# Reading a nanobody's interface with an acyl carrier protein

The target is an acyl carrier protein from Flavobacteriaceae, and the binder is a nanobody. All structures and binding effects here are computed, with none measured.

Target sequence: MKEQLIAIVKEALELENENVSLTDHLSSYESWDSLGRLSLMALIDESFDIQLSDEEFNSFETIEDLHKALVAKKQ

Starting binder: QVQLQESGGGLVQAGGSLRLSCVASGRGSIGVLRVWFRQAPGKERKFVAAILGKYTSYAESVKGRFTISRDNAKNTVHLQMNSLKPEDTAVYYCHSREFFSSEQYWGKGTQVTVSS

Backbone model:
């Protein structure tokens, strides 16, 4: 799940040429805007069959927060 | 390759409405992410609205006035623009992007002019 999530974040936020880690803060990316968030939300739904609410999605500070939420919902 | 064609632009008075359409044609995948951008003269291109599956997003300046929708059978995306203001005057571009691919497509644009 972790490696797939990092690939999805890179794709949604156009970070293909960057090192991305779970401890990275989402707000540090210039691409963390309404389009980037929509892209990420949609890719998570497509890849993991998980529909995050806007409130949940906006609560995440790091990619690790997002990962923990996805693991919790798959249980 | 995919070609995108916008239509529905024109001159309208403030408070009026227009409906833009973006038809995709050609060979290849259209891409799942469909976006409207706009560019006023001498300004940078700005995000307006996006649709991907059931997900939609809007720029704050157009929320409540514009509605994006998609007709998959016709490979067409629409932008319903209500309560138009002179500040909405711009060339409107549709954009299509496939994920995990370098392929993305832009239309030629359609002019929207809102007079006071």
């Amino acid at each position: 799940m972790k490696e797939q999530l990092i690939a999805i974040v890179k794709e949604a936020l156009e970070l293909e040429n960057e090192n991305v880690s779970l401890t990275d803060h989402l707000s540090s990316y210039e691409s963390w805007d309404s389009l980037g968030r929509l892209s990420l939300m949609a890719l998570i739904d497509e890849s993991f069959d998980i529909q995050l609410s806007d409130e949940e999605f906006n609560s995440f500070e790091t990619i690790e927060d997002l990962h923990k939420a996805l693991v919790a919902k798959k249980q | 390759q995919v070609q995108l064609q916008e239509s529905g632009g024109g001159l309208v008075q403030a408070g009026g409405s227009l409906r833009l359409s973006c038809v995709a044609s050609g060979r290849g995948s259209i891409g799942v992410l469909r976006v409207w951008f706009r560019q006023a003269p001498g300004k940078e291109r700005k995000f307006v609205a996006a649709i991907l599956g059931k997900y939609t997003s809007y720029a704050e300046s157009v929320k409540g006035r514009f509605t994006i929708s998609r007709d998959n059978a016709k490979n067409t995306v629409h932008l319903q623009m209500n309560s138009l203001k002179p500040e909405d005057t711009a060339v409107y571009y549709c954009h299509s992007r496939e994920f995990f691919s370098s392929e993305q497509y832009w239309g030629k644009g359609t002019q929207v002019t809102v007079s006071s």

Numbering runs sequentially along each chain, without an antibody scheme.

The starting binder sits against a largely helical surface. Its CDR1 residue Leu33 and framework Phe47 meet target Leu35. In CDR2, Leu52, Tyr55 and Ser57 gather around target Leu38, while Lys54 and Tyr55 reach target Asp45. In CDR3, Arg97 pairs with target Glu11, Glu14 and Glu16, and Phe99 and Phe100 lie against target Glu11. Each step mutates the running best.

## Step 1: Arg30 and Thr57

Arginine in place of Ile30 and threonine in place of Ser57 likely make a tighter binder. Thr57 keeps serine's contact with target Leu38 and adds target Ser34, plausibly through its extra methyl group. Position 30, in CDR1, has no steady contact before or after. Both mutations carry forward.

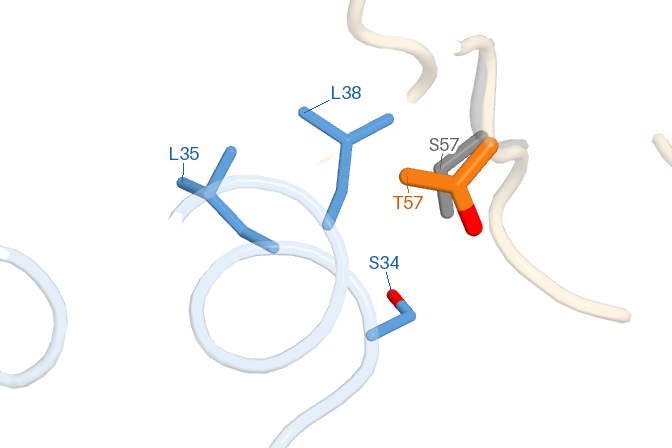
Threonine in place of Ser57 near target Ser34, Leu35 and Leu38, with the old side chain gray, the new orange and target residues blue. Only one of the repeated predictions is pictured each time, with dashes for its possible hydrogen bonds; a bond that most other predictions lack is treated as absent in the text.

## Step 2: Leu54 and Gly55

With leucine in place of Lys54 and glycine in place of Tyr55, binding is probably far looser. Leucine cannot keep the salt bridge to target Asp45. Tyrosine covers target Leu38, Met41, Ala42 and Asp45 and hydrogen-bonds to Asp45, whereas glycine only grazes Leu38. The running best stands.

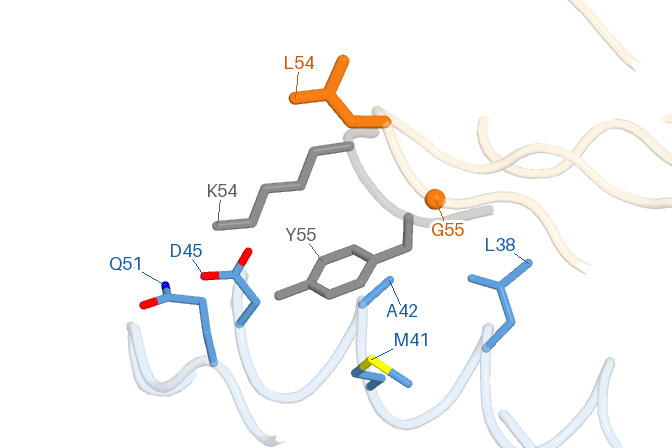
Leu54 and Gly55 near target Leu38, Met41, Ala42 and Asp45.

## Step 3: Met99 and Arg104

Introducing methionine in place of Phe99 and arginine in place of Gln104 is predicted to raise binding. Met99 keeps target Glu11 and Leu43 but releases Ser39. Binder Leu52 now meets that serine, and Phe100 gains target Leu43, so flexible methionine may let its neighbors settle. Arg104 brings positive charge to the edge of target Glu14 and Glu16. Both are kept.

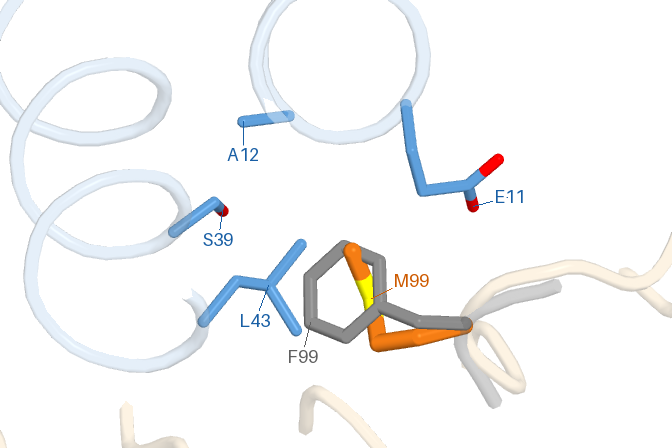
Methionine in place of Phe99 near target Glu11, Ser39 and Leu43.

## Step 4: Val55, Ser57, Phe97 and Trp100

The model suggests that valine in place of Tyr55, serine in place of Thr57, phenylalanine in place of Arg97 and tryptophan in place of Phe100 leave affinity far lower. No reliable placement emerges. Valine lacks tyrosine's reach and hydroxyl, and phenylalanine cannot form salt bridges with the target's glutamates, though blame cannot be apportioned. The set is dropped.

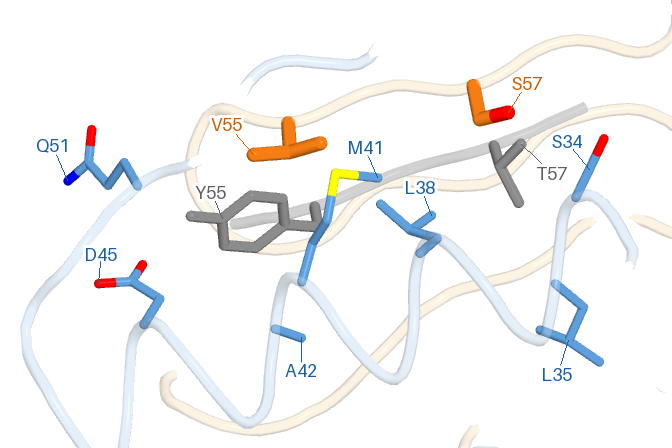
Val55 and Ser57 with target Ser34, Leu38, Met41 and Asp45.

## Step 5: Arg51, Phe52, Ile57 and Met100

Arginine in place of Ile51, phenylalanine in place of Leu52, isoleucine in place of Thr57 and methionine in place of Phe100 likely make a much looser binder. Its position is too uncertain to read contacts. A ring may crowd the space Leu52 fills against target Ser39 and Ala42, and arginine may sit poorly near nonpolar target Leu38. None is kept.

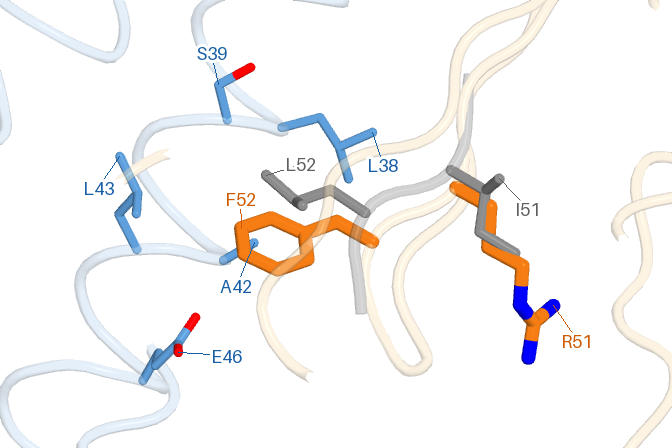
Arg51 and Phe52 with target Leu38, Ser39, Ala42 and Leu43.

## Step 6: Leu50, Ala55, Tyr97 and Tyr98

With leucine in place of Ala50, alanine in place of Tyr55, and tyrosine in place of both Arg97 and Glu98, binding is probably far weaker. The complex has no dependable geometry. Losing both the ring beside target Met41 and the charge beside target Glu11 could weaken two separate anchors. The running best is unchanged.

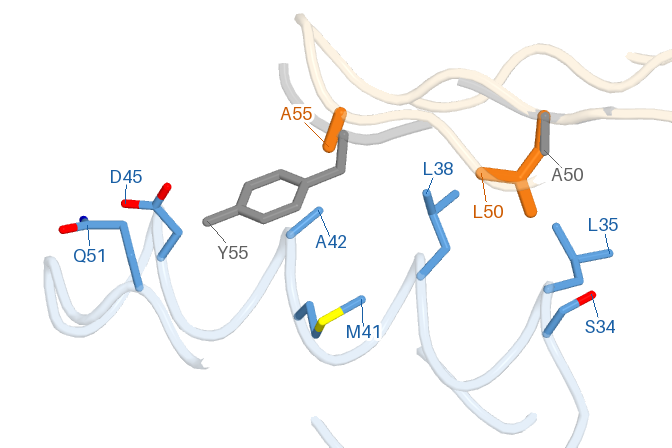
Leu50 and Ala55 laid onto the earlier pose, near target Leu35, Leu38 and Asp45.

## Step 7: Lys33, Glu55, Leu97 and Leu100

Introducing lysine in place of Leu33, glutamate in place of Tyr55, and leucine in place of both Arg97 and Phe100 is expected to lower binding sharply. Again the placement is unresolved. In the earlier arrangement, lysine would face greasy target Leu35, glutamate would face like-charged target Asp45, and Leu97 would leave the target's glutamates unpaired. All are discarded.

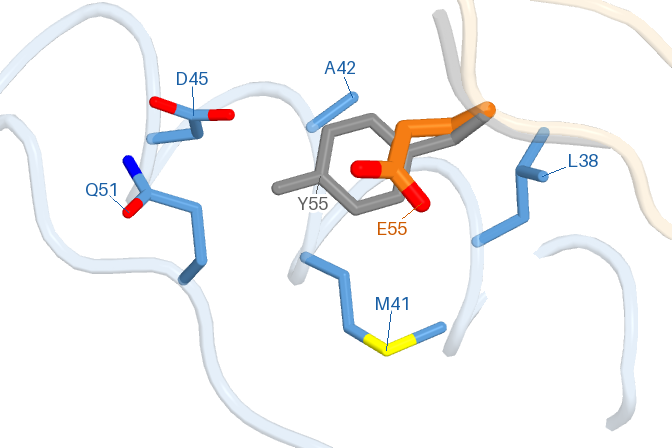
Glu55 laid onto the earlier pose, near target Leu38, Met41 and Asp45.

## Step 8: Trp52 and His55

The model suggests that tryptophan in place of Leu52 and histidine in place of Tyr55 leave affinity much lower. The binder shifts. Trp52 takes over tyrosine's patch of target Leu38, Met41, Ala42 and Asp45, while His55 hydrogen-bonds to target Gln51. Binder Leu33 and Phe47 leave target Leu35, and Lys54 loses its salt bridge. The new contacts apparently do not repay these losses, and the pair is dropped.

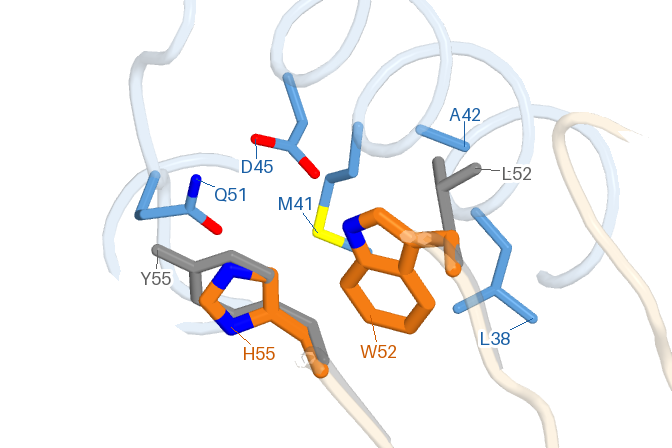
Trp52 and His55 near target Met41, Asp45 and Gln51, with the old binder laid onto the new pose.

## Step 9: Ile31, Asp34, Leu53 and Arg54

Isoleucine in place of Gly31, aspartate in place of Arg34, leucine in place of Gly53 and arginine in place of Lys54 likely make a tighter binder. Where the glycines had no steady contacts, Ile31 meets target Glu46 and Leu53 meets target Ala42 and Glu46. Glutamate's carbon stem can support such nonpolar packing. Arg54 preserves the salt bridge to target Asp45, and binder position 34 stays out of contact. The broader footprint may explain the gain, and all four carry forward.

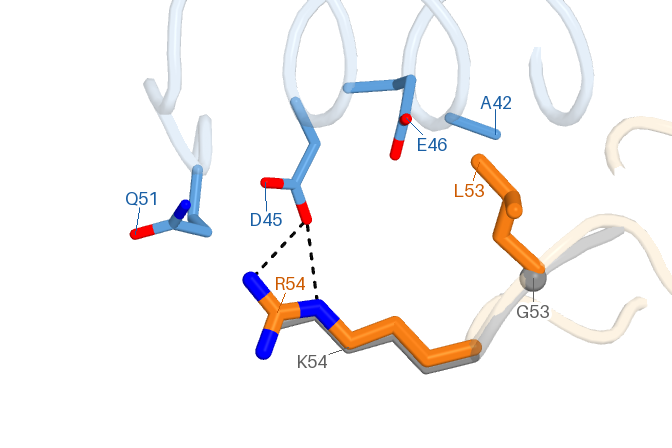
Leu53 and Arg54 near target Ala42, Asp45 and Glu46.

## Step 10: Gly53, Ser57, Phe99 and His104

With glycine in place of Leu53, serine in place of Thr57, phenylalanine in place of Met99 and histidine in place of Arg104, binding is probably far looser. Position 53 gives up target Ala42 and Glu46, and position 57 gives up target Ser34. Phe99 reclaims target Ser39 as binder Leu52 loses it, reversing the earlier exchange. Arg97 gains a hydrogen bond to target Ala12's backbone, seemingly too little compensation. The running best stays.

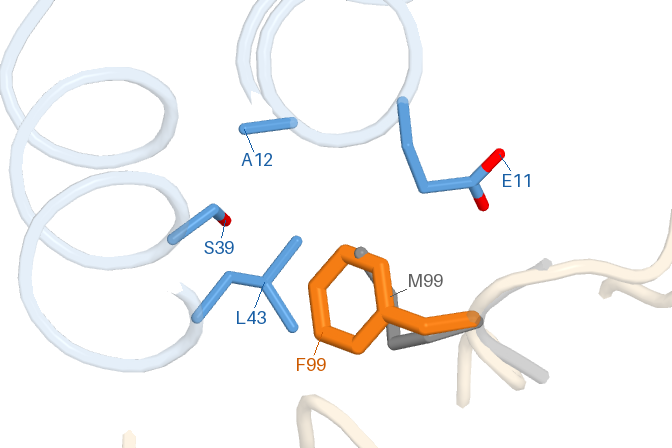
Phenylalanine in place of Met99 near target Glu11, Ser39 and Leu43.

## Step 11: Arg53 and Ser97

Introducing arginine in place of Leu53 and serine in place of Arg97 is predicted to lower binding. Arg53 trades leucine's packing for a salt bridge with target Glu46. Short, neutral Ser97 loses the bridges to target Glu11, Glu14 and Glu16 and the hydrogen bond to Glu11's backbone. The new ion pair seems a poor substitute, and neither mutation is kept.

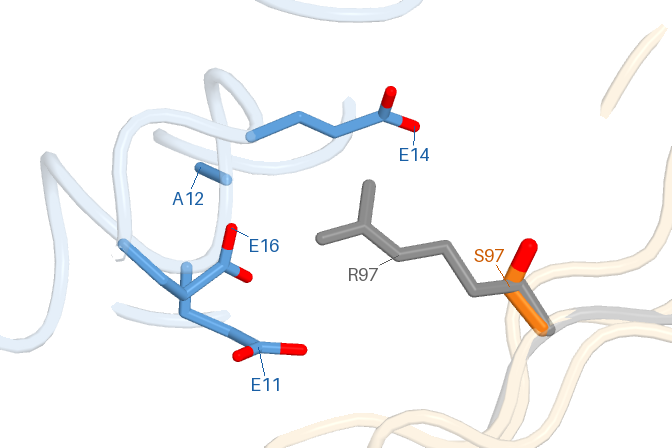
Serine in place of Arg97 near target Glu11, Glu14 and Glu16.

## Step 12: Tyr50, Leu51, Leu56 and Ser57

The model suggests that tyrosine in place of Ala50, leucine in place of both Ile51 and Thr56, and serine in place of Thr57 leave affinity far lower. Tyr50 presses against target Leu35, but binder Val35 loses that contact. Ser57 only brushes the surface where threonine met target Ser34 and Leu38, and the new leucines add nothing. The ring may be holding its neighbors away. The set is dropped.

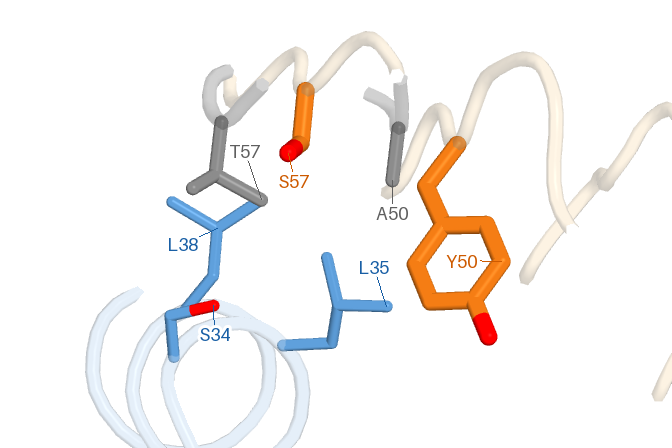
Tyr50 and Ser57 near target Ser34, Leu35 and Leu38.

## Step 13: Leu28 and Thr32

Leucine in place of Gly28 and threonine in place of Val32 likely make a tighter binder. Neither CDR1 position touches the target steadily before or after, so contacts do not explain the gain, although loop shape might. Both carry forward.

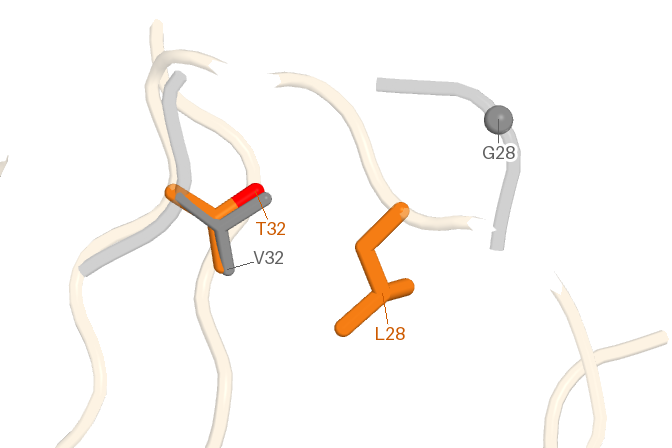
Leu28 and Thr32, with the old binder laid onto the new pose and no target residue close enough to draw.

## Step 14: Ser51, Met53, Gln98 and Leu100

With serine in place of Ile51, methionine in place of Leu53, glutamine in place of Glu98 and leucine in place of Phe100, binding is probably looser. Met53 keeps target Glu46 but loses Ala42. Leu100 keeps its backbone hydrogen bond to target Glu11 but misses Leu43. Positions 51 and 98 remain marginal, so thinner nonpolar packing is a plausible cause. None is retained.

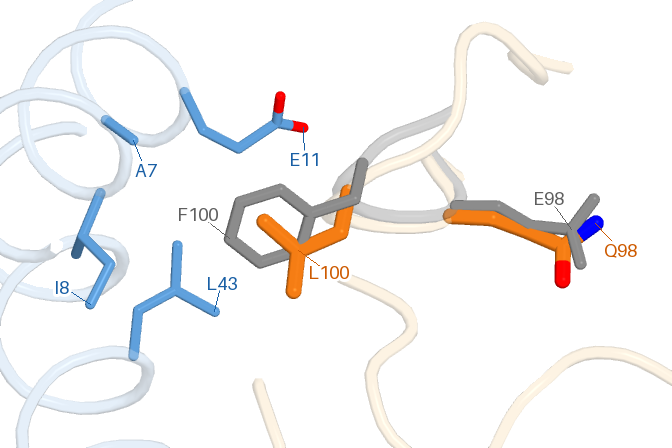
Gln98 and Leu100 near target Ile8, Glu11 and Leu43.

## Step 15: Tyr50 and Asn52

Introducing tyrosine in place of Ala50 and asparagine in place of Leu52 is expected to lower binding greatly. No trustworthy arrangement results. Polar asparagine may be a poor match for leucine's seat on target Ser39, Ala42 and Leu43, and tyrosine may again crowd target Leu35. The running best stands.

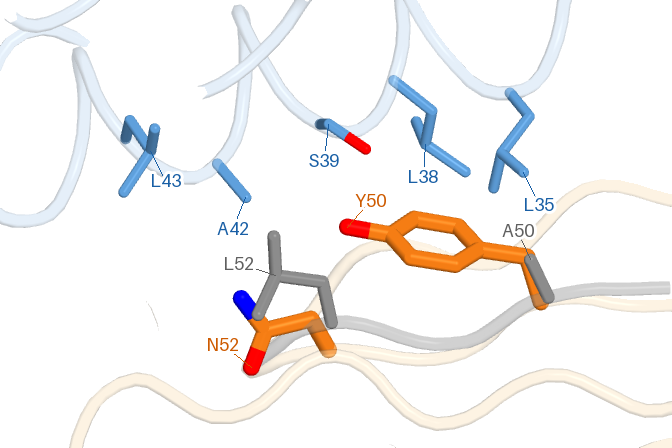
Tyr50 and Asn52 with target Leu35, Ser39, Ala42 and Leu43.

## Step 16: Tyr31 and Trp55

The model suggests that tyrosine in place of Ile31 and tryptophan in place of Tyr55 leave affinity lower. Tyr31 adds a hydrogen bond to target Glu46. Trp55 keeps the hydrogen bond to target Asp45 but trades Leu38 for Gln51, and binder Leu33 loses target Leu35. Uncovering those leucines may outweigh the gains. Both are dropped.

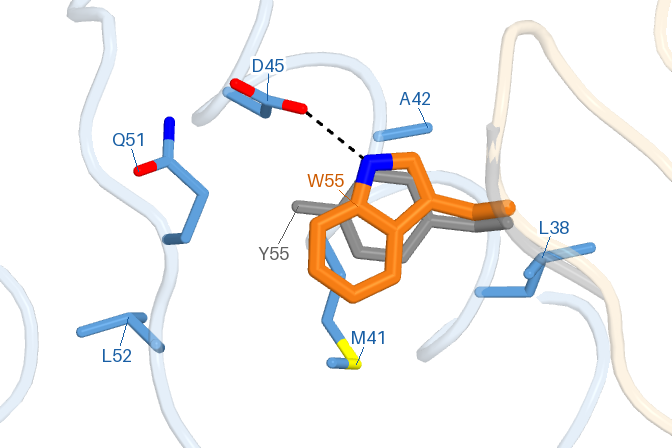
Tryptophan in place of Tyr55 near target Leu38, Met41, Asp45 and Gln51.

## Step 17: Asn55 and Leu100

Asparagine in place of Tyr55 and leucine in place of Phe100 likely make a far looser binder. Asn55 retains only target Ala42, and Leu100 only its backbone hydrogen bond to target Glu11. Binder Ile31, Leu33 and Leu53 also lose contacts, suggesting that the rings help seat neighboring residues. Neither mutation is kept.

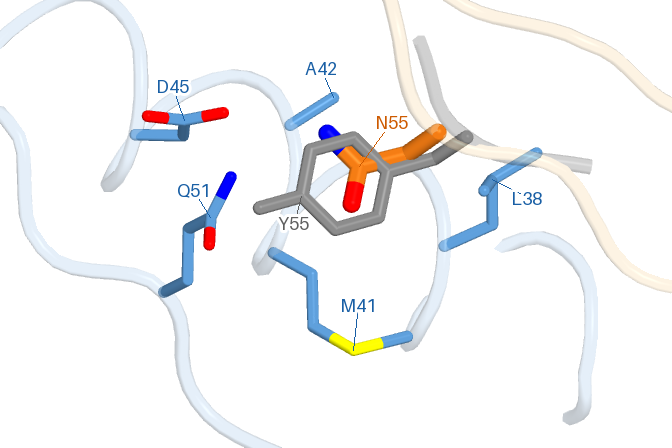
Asparagine in place of Tyr55 near target Leu38, Met41, Ala42 and Asp45.

## The final design

The overall best comes from step 13 and includes the mutations of steps 1, 3 and 9. It is predicted to bind far better than the start, with a confidently modelled interface in which binder Arg30 now forms a salt bridge with target Glu46.

Final binder: QVQLQESGGGLVQAGGSLRLSCVASGRLSRITLDVWFRQAPGKERKFVAAILLRYTTYAESVKGRFTISRDNAKNTVHLQMNSLKPEDTAVYYCHSREMFSSERYWGKGTQVTVSS

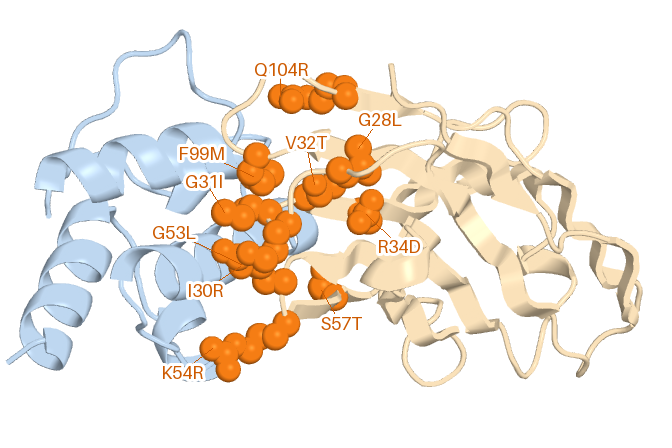
The final complex, with the target pale blue, the binder pale orange and side chains that differ from the start as orange spheres.

## What the target wants

Mutations always come in groups here, so preferences at single positions are inferences.

The predictions favor close packing over the target's nonpolar center. Binder Tyr55 covers target Leu38, Met41 and Ala42 while hydrogen-bonding to Asp45, and every variant replacing it fares worse. Around it, they favor medium-sized aliphatic side chains at binder positions 31, 33, 52 and 53, and threonine at 57. Flexible Met99 and aromatic Phe100 suit target Leu43 and the stem of Glu11.

At the acidic edges, the predictions favor positive charge: binder Arg97 for target Glu11 and Glu14, arginine or lysine at 54 for target Asp45, and possibly Arg30 for target Glu46.

They disfavor bulk at binder position 50, rings or a polar side chain at 52, loss of the charge at 97, and new contacts that come at the cost of covering target Leu35 and Leu38.